Mutating a nanobody against a bacterial MarR family regulator

Our target is a bacterial DNA-binding transcriptional regulator of the MarR family: MKTNQNFSEISRAYSDTSMLMHEAIARKAGLSGTDHKYLGLIMKNGEMTAGKIAEVTGLTTGSVTGLIDRLEKKQLVRRKADKNDRRKVLIVPDEKKAMELLQPVFTELQKRTQELIHTFSQKELDAIMSYLLSATEIMKTLTNDLKK

Our starting binder is a nanobody, numbered sequentially rather than by an antibody scheme: QVQLQESGGGLVQPGSSLRLSCAASGFLFEFYFMHWVRQAPGKGPEWVSVITDDGDKTNYATSVKGRFSISRDNPSKTLYLQMNSLRPEDSAVYYCAREDPWYGDPTLPLLALDYRGQGTQVTVSS

Co-folded model of the target and the binder:
């Protein structure tokens, strides 16, 4: 009972702190935390149509257009005609620009994370990974259920 | 498209050395932390080593520290693992992996890893 309350408090603090940290990182690129996360999705998937972006983000087409316009103004993405269907427009992320803006922050966070990871045994890390993987699956399942 | 291709594995005797290579393409290699991970038959993946984007810091699993050395050559977009004093328990398929910094919280290295190739087999037998 007390263990469940302590775990819940720690999980909430982690989630809230992660959100605030990503907002601060996004400000280095002049972006909202939301736009920063969507740029990350575009970076991971590579070039995509606006329709594919809407699919992977869950955003409306109007919201995707606004997102693309904001990112393009900052030269973080560009529009390109699709070779296979010239009526389609591909949204291409500028990896160099994005990473040059954020690399010092990413590098610092990654280095501190390695220091933290090094303080744990492999058994302890395995337990933590198992929990995080299971929690991720719960969140994915709920998200999909809510879209129905 | 992000690609990683491991090479340099083989069958060797205990005490031998091997040097693994990982050729990267489809991304700006020089901006990413890179990792080696290995997987023995019937076991889960085991993290082996990490190197920072510019190569200034490295870390190793306790089981390989002092015997293995990770390095990178950013102009050629290549990651290396020098493995010395090999033991039968080092036998595994070795994979290189890119660390995704974009959604990074303080997370475990295996959870932060994006993309890995087909791996290269290392077999150490007496």
């Amino acid at each position: 009972m007390k263990t469940n309350q302590n775990f819940s408090e720690i999980s909430r603090a982690y989630s809230d702190t992660s959100m605030l940290m990503h907002e601060a990182i996004a400000r280095k690129a002049g972006l909202s935390g939301t736009d920063h996360k969507y740029l990350g999705l575009i970076m991971k998937n590579g070039e995509m149509t606006a329709g594919k972006i809407a699919e992977v983000t869950g955003l409306t087409t109007g919201s995707v257009t606004g997102l693309i316009d904001r990112l393009e103004k900052k030269q973080l993405v560009r529009r390109k005609a699709d070779k296979n269907d010239r009526r389609k427009v591909l949204i291409v992320p500028d990896e160099k620009k994005a990473m040059e803006l954020l690399q010092p922050v990413f590098t610092e966070l990654q280095k501190r994370t390695q220091e933290l990871i090094h303080t744990f045994s492999q058994k302890e890390l395995d337990a933590i990974m198992s929990y995080l993987l299971s929690a991720t699956e719960i969140m994915k399942t709920l998200t999909n259920d809510l879209k129905k | 498209q992000v690609q990683l291709q491991e090479s340099g594995g083989g069958l060797v005797q205990p005490g031998s050395s091997l040097r693994l290579s990982c050729a990267a393409s489809g991304f700006l290699f020089e901006f990413y932390f890179m990792h080696w991970v290995r997987q023995a038959p019937g076991k889960g993946p085991e993290w082996v080593s990490v190197i920072t984007d510019d190569g200034d810091k490295t870390n190793y699993a306790t089981s390989v520290k002092g015997r293995f050395s990770i390095s990178r050559d950013n102009p050629s977009k290549t990651l290396y693992l020098q493995m010395n004093s090999l033991r039968p328990e080092d036998s595994a398929v070795y994979y290189c992996a890119r660390e995704d910094p974009w959604y990074g919280d303080p997370t475990l290295p295996l959870l932060a890893l994006d993309y890995r190739g087909q791996g290269t087999q290392v077999t150490v037998s007496s």

Every structure and every change in binding I describe is a computed prediction, not a measurement.

We begin with F27->K and Y103->L. The binder's F27, in CDR1, grazes target E95, while Y103, in CDR3, lies against target K37, G40 and L41 and hydrogen-bonds to the backbone there. After these mutations, the binder is predicted to hold on more loosely than the starting design. Neither new residue keeps a steady contact, and CDR1 loses its hydrogen bonds to target E95. Leucine lacks tyrosine's reach and hydroxyl, but either mutation could be responsible.

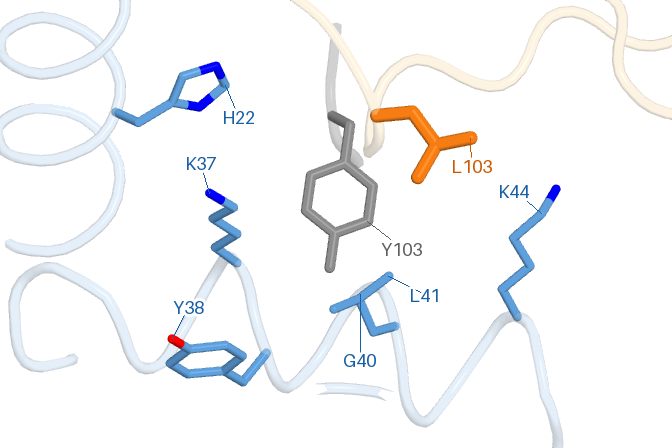
Y103->L, with the old side chain gray, the new one orange, and target residues including K37, G40 and L41 blue. Dashes in these pictures mark polar contacts in a single prediction; a bond that most other predictions lack is treated as absent in the text.

Back on the starting design, we try Y103->E with T107->W. Binder Y103 has those same backbone bonds, and its CDR3 neighbor T107 skims target Y14, T113 and I117. Once these are made, the binder is expected to grip more loosely. Glutamate forms a salt bridge with target K44, and tryptophan rests on target Y14, L109 and T113, apparently too little to replace what tyrosine offers.

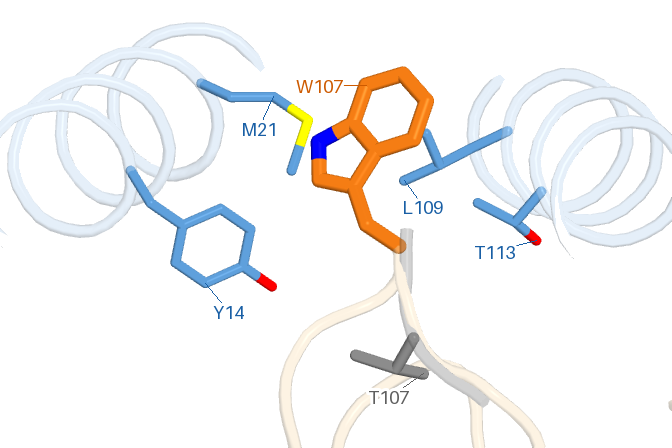
T107->W near target Y14, L109 and T113, with the old binder overlaid on the new pose.

Now take F31->I and F33->L in CDR1. Binder F31 covers target M99, E100 and Q103, and binder F33 covers target T107, Q110 and K111. The prediction classes this mutant as strongly affinity-reducing. It has no reliable pose to inspect, though branched side chains may cover this helical surface less well than flat rings.

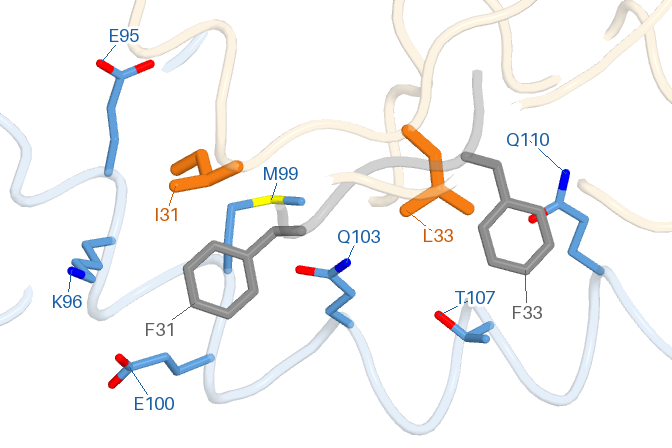
F31->I and F33->L beside target M99, Q103, T107 and Q110.

Next come T52->S in CDR2, where threonine leans on target K111, and R98->F in CDR3, where arginine just reaches target E95. Bearing these substitutions, the binder is predicted to bind more strongly, and we keep both. Serine only brushes K111 and phenylalanine has no stable partner, but binder D54 gains a salt bridge to target K111, and binder D53 settles against target T107. Perhaps the smaller serine lets CDR2 sit closer.

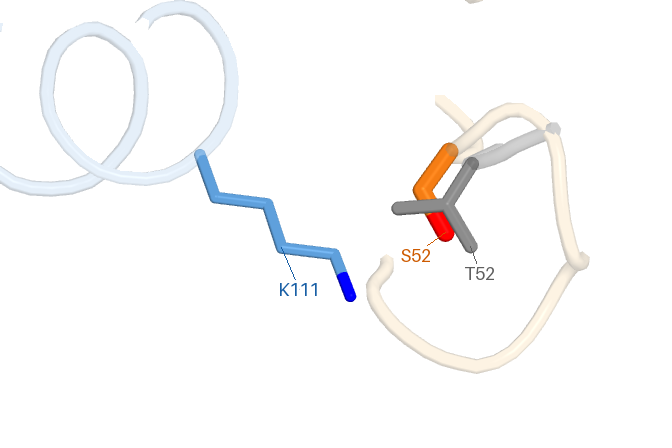
T52->S beside target K111.

On that background, F31->V and F33->W replace the binder's rings lying along target M99 to K111. This variant is predicted to bind far less strongly than the best design so far. Again no trustworthy pose emerges. Valine may be too small or tryptophan too bulky, and we cannot separate the two.

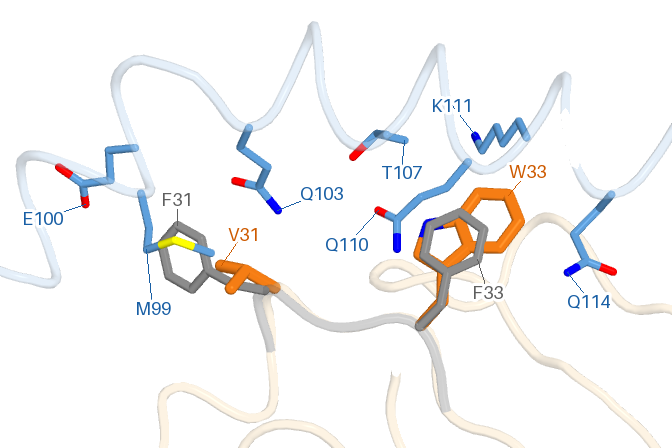
F31->V and F33->W, overlaid on the earlier pose, near target M99, Q103, Q110 and K111.

Consider K57->D with P106->N. Binder K57 touches target K111 and pairs with target E115, while binder P106 grazes target Y14, T113 and I117. After these mutations, the modelled binder holds on far more loosely. Asparagine only skims Y14. The new aspartate pairs with K111, while binder D54 and D56 lose their bridges to it, suggesting that the acids compete for one lysine.

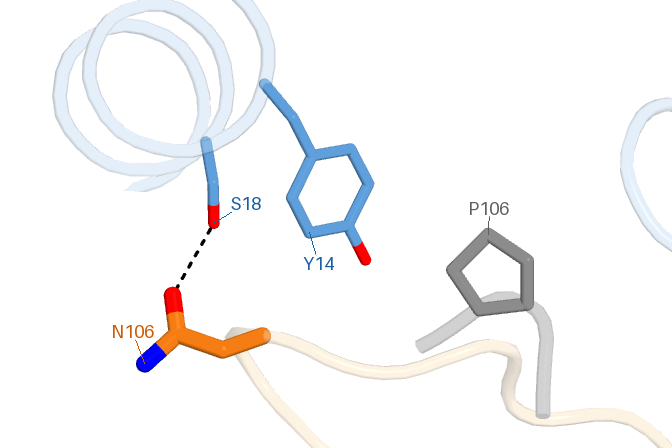
P106->N near target Y14 and S18, with the old binder overlaid on the new pose.

With D54->P and L110->A, we change the binder aspartate that bridges to target K111 and a CDR3 leucine resting on target I117 and M129. Once these are made, the binder is expected to grip far more loosely. The pose is too uncertain to read, but proline cannot form the salt bridge and alanine offers little hydrophobic surface, so both may cost something.

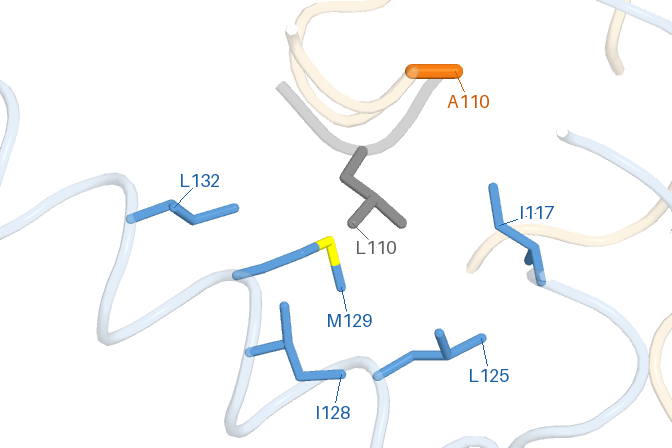
L110->A, overlaid on the earlier pose, near target I117, I128 and M129.

Now we pair F31->Y with L110->D. The phenylalanine sits on target M99, E100 and Q103, the leucine on target I117 and M129. This mutant is classed as affinity-reducing in the prediction. Tyrosine still meets M99 and Q103, whereas aspartate finds no lasting contact. A charge facing that hydrophobic patch is the likelier problem.

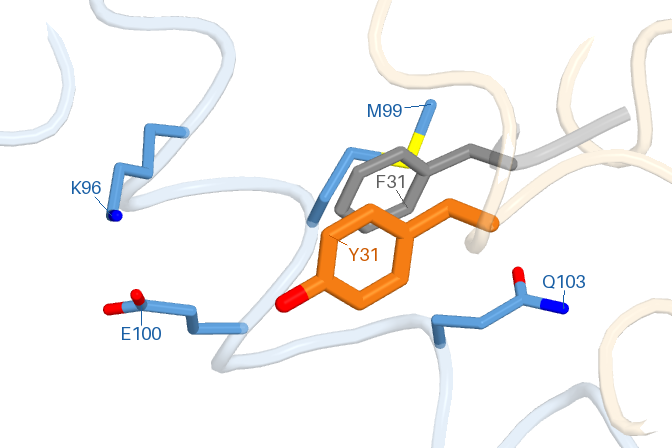
F31->Y beside target M99, E100 and Q103.

Next are K57->L and L108->P. Binder K57 contacts target K111 and E115, while binder L108 currently has no steady partner. Bearing these substitutions, the binder is predicted to bind more strongly, and it becomes the best design so far. The new leucine lies against target K111 and Q114, proline meets target I117, and binder N59 gains a hydrogen bond to Q114. Packing may outweigh the lost salt bridge to E115, and proline may steady CDR3.

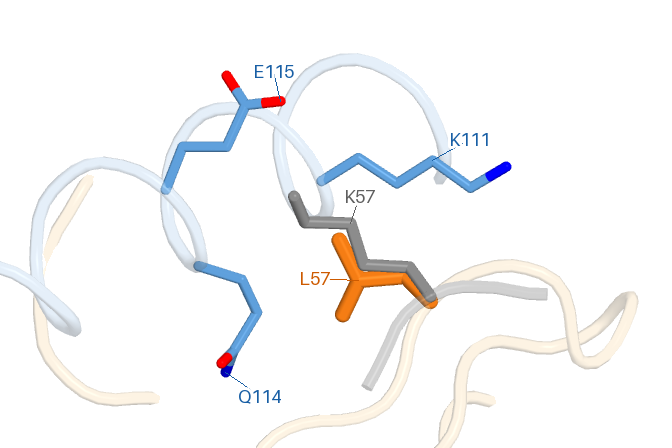
K57->L beside target K111, Q114 and E115.

From there, P101->N and P109->Q replace CDR3 prolines that rest on target F106 and I117, respectively. This variant is predicted to bind less strongly. Asparagine holds no contact, and glutamine only brushes target Q114 and I117. Flexible polar residues seem to suit these hydrophobic spots less well than rigid rings.

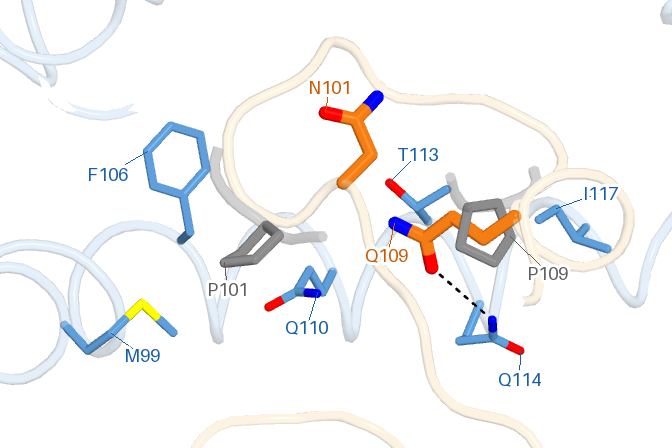
P101->N and P109->Q near target F106, Q114 and I117.

What about L57->K with P108->I? The leucine contacts target K111 and Q114, and the proline contacts target I117. After these mutations, the binder is predicted to hold on far more loosely. Lysine recovers its bridge to target E115, but isoleucine finds no steady partner, and binder N59 loses its bond to Q114. The bridge apparently cannot make up for those losses.

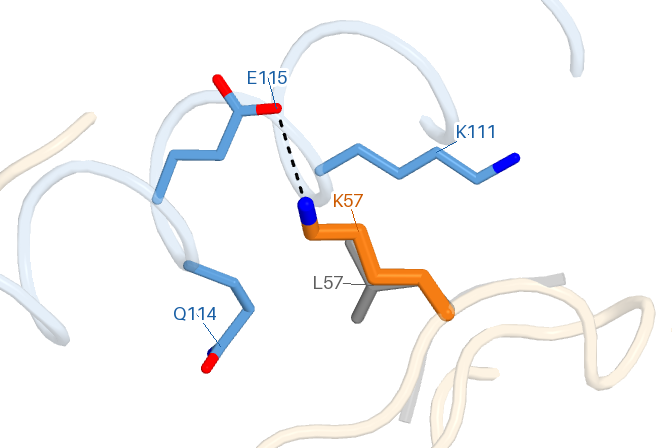
L57->K beside target K111, Q114 and E115.

We turn to F31->Y with G104->P. The phenylalanine covers target M99, E100 and Q103, and the glycine's backbone hydrogen-bonds to target H22. Once these are made, the binder is expected to grip about as tightly as the best design so far, so neither is kept. Tyrosine retains M99 and Q103. Proline preserves the bond and nestles against target H22, F106 and L109, but binder W102 loses target H36, L39 and L102, which may cancel the gain.

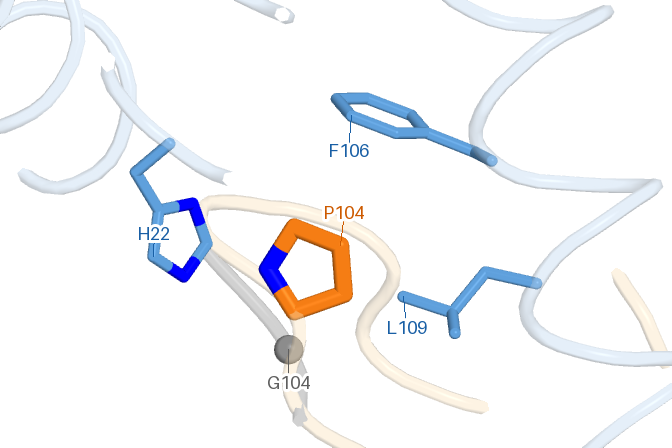
G104->P beside target H22, F106 and L109.

Now take Y32->W and L57->S. Binder Y32 hydrogen-bonds to target E95 and touches target M99, while binder L57 lies on target K111 and Q114. The predicted classification is affinity-reducing. Tryptophan keeps only M99, serine scarcely reaches K111, and binder D54 and N59 lose their links to K111 and Q114. Both the missing tyrosine hydroxyl and the reduced packing could contribute.

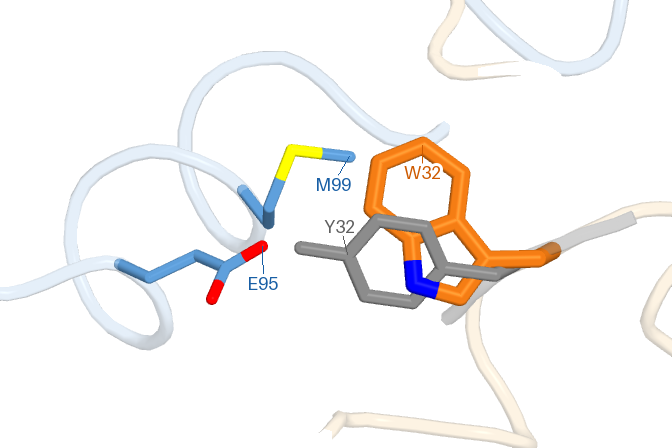
Y32->W beside target E95 and M99.

Next, F27->M comes with F98->R, restoring the original arginine. Binder F27 grazes target E95, and binder F98 has no stable contact. Bearing these substitutions, the binder is predicted to bind more strongly, and both carry forward. Methionine has no steady partner and arginine merely brushes E95, so their own contacts do not explain the result. The effect may be indirect, since binder E30 gains a backbone hydrogen bond to target Q103 and binder P108 reaches target L125.

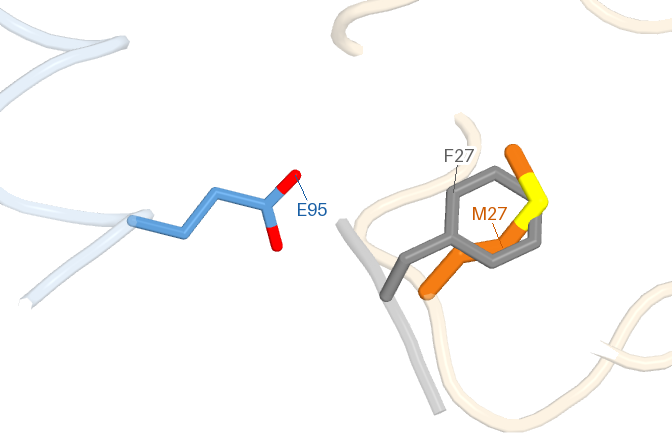
F27->M near target E95.

On this design we try F31->Y with T107->I. The phenylalanine rests on target M99 and Q103, and the threonine skims target T113 and I117. This variant is expected to bind about as strongly, and we leave it aside. Tyrosine keeps the same partners, and isoleucine meets target L132, seemingly with little net benefit.

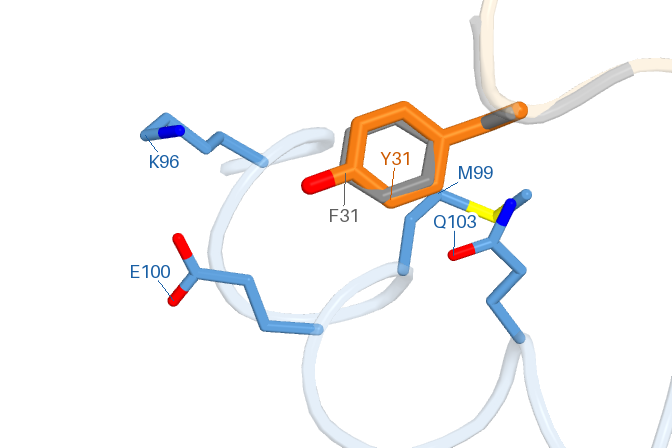
F31->Y beside target M99 and Q103.

Consider Y32->N with G104->V. Binder Y32 lies against target E95 and hydrogen-bonds to it, while binder G104 grazes target M21, H22 and L109. After these mutations, the binder is predicted to hold on more loosely than the best design so far. Asparagine gives up E95 and only brushes target M99. Valine rests on L109, but binder P101 loses target F106. Asparagine may be too short, and valine's branch may shift CDR3.

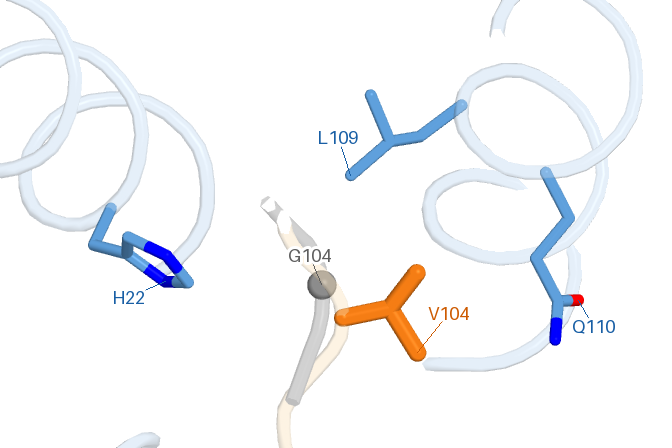
G104->V beside target H22, L109 and Q110.

Then we combine F31->Y, where phenylalanine covers target M99 and Q103, with P108->V, where proline sits among target I117, L125, I128 and M129. Once these are made, the binder is expected to grip far more loosely. Valine touches only target L132, and binder D105 loses its bond to target H22. Tyrosine keeps its partners and appears tolerated in two earlier variants, so losing proline is the likelier cause.

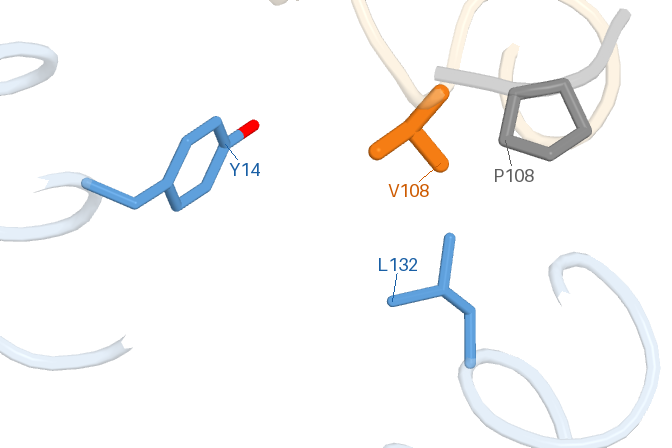
P108->V near target Y14 and L132, with the old binder overlaid on the new pose.

The best design overall carries F27->M, T52->S, K57->L and L108->P, and is predicted to bind far more strongly than the start: QVQLQESGGGLVQPGSSLRLSCAASGMLFEFYFMHWVRQAPGKGPEWVSVISDDGDLTNYATSVKGRFSISRDNPSKTLYLQMNSLRPEDSAVYYCAREDPWYGDPTPPLLALDYRGQGTQVTVSS

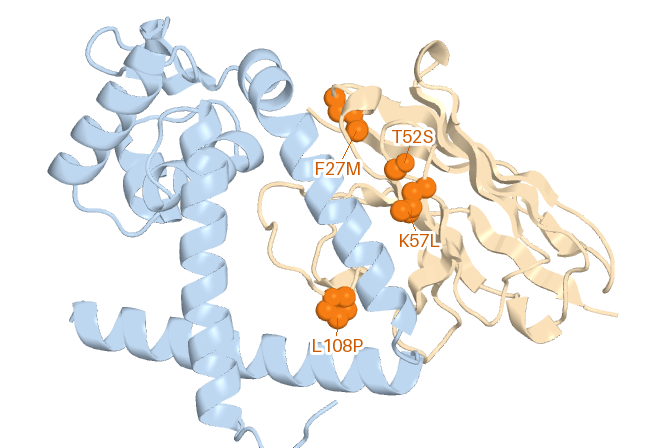
The final complex, with the target pale blue, the binder pale orange, and the side chains that differ from the start as orange spheres.

So what does this target want from a binder? The predictions favor a largely hydrophobic, proline-rich CDR3. Binder P101 rests on target F106, while binder P108, P109, L110 and L111 cover the patch around target I117 and M129. Binder W102 sits among target L39, M43, M99 and F106, and binder D105 hydrogen-bonds to target Y14, S18 and H22, though no variant tests either. Tyrosine seems preferred at binder position 103, even without a steady contact in the final model.

In CDR1, the predictions favor an aromatic ring at 31, tyrosine at 32 to reach target E95, and phenylalanine at 33. In CDR2, they favor a small serine at 52, aspartate at 54 to pair with target K111, and leucine at 57. Because the mutations come in pairs, each preference is an inference. With that caution, the predictions argue against replacing the CDR1 rings with smaller side chains, crowding another acid around target K111, giving up the CDR3 prolines, or putting a tiny or charged residue at binder position 110.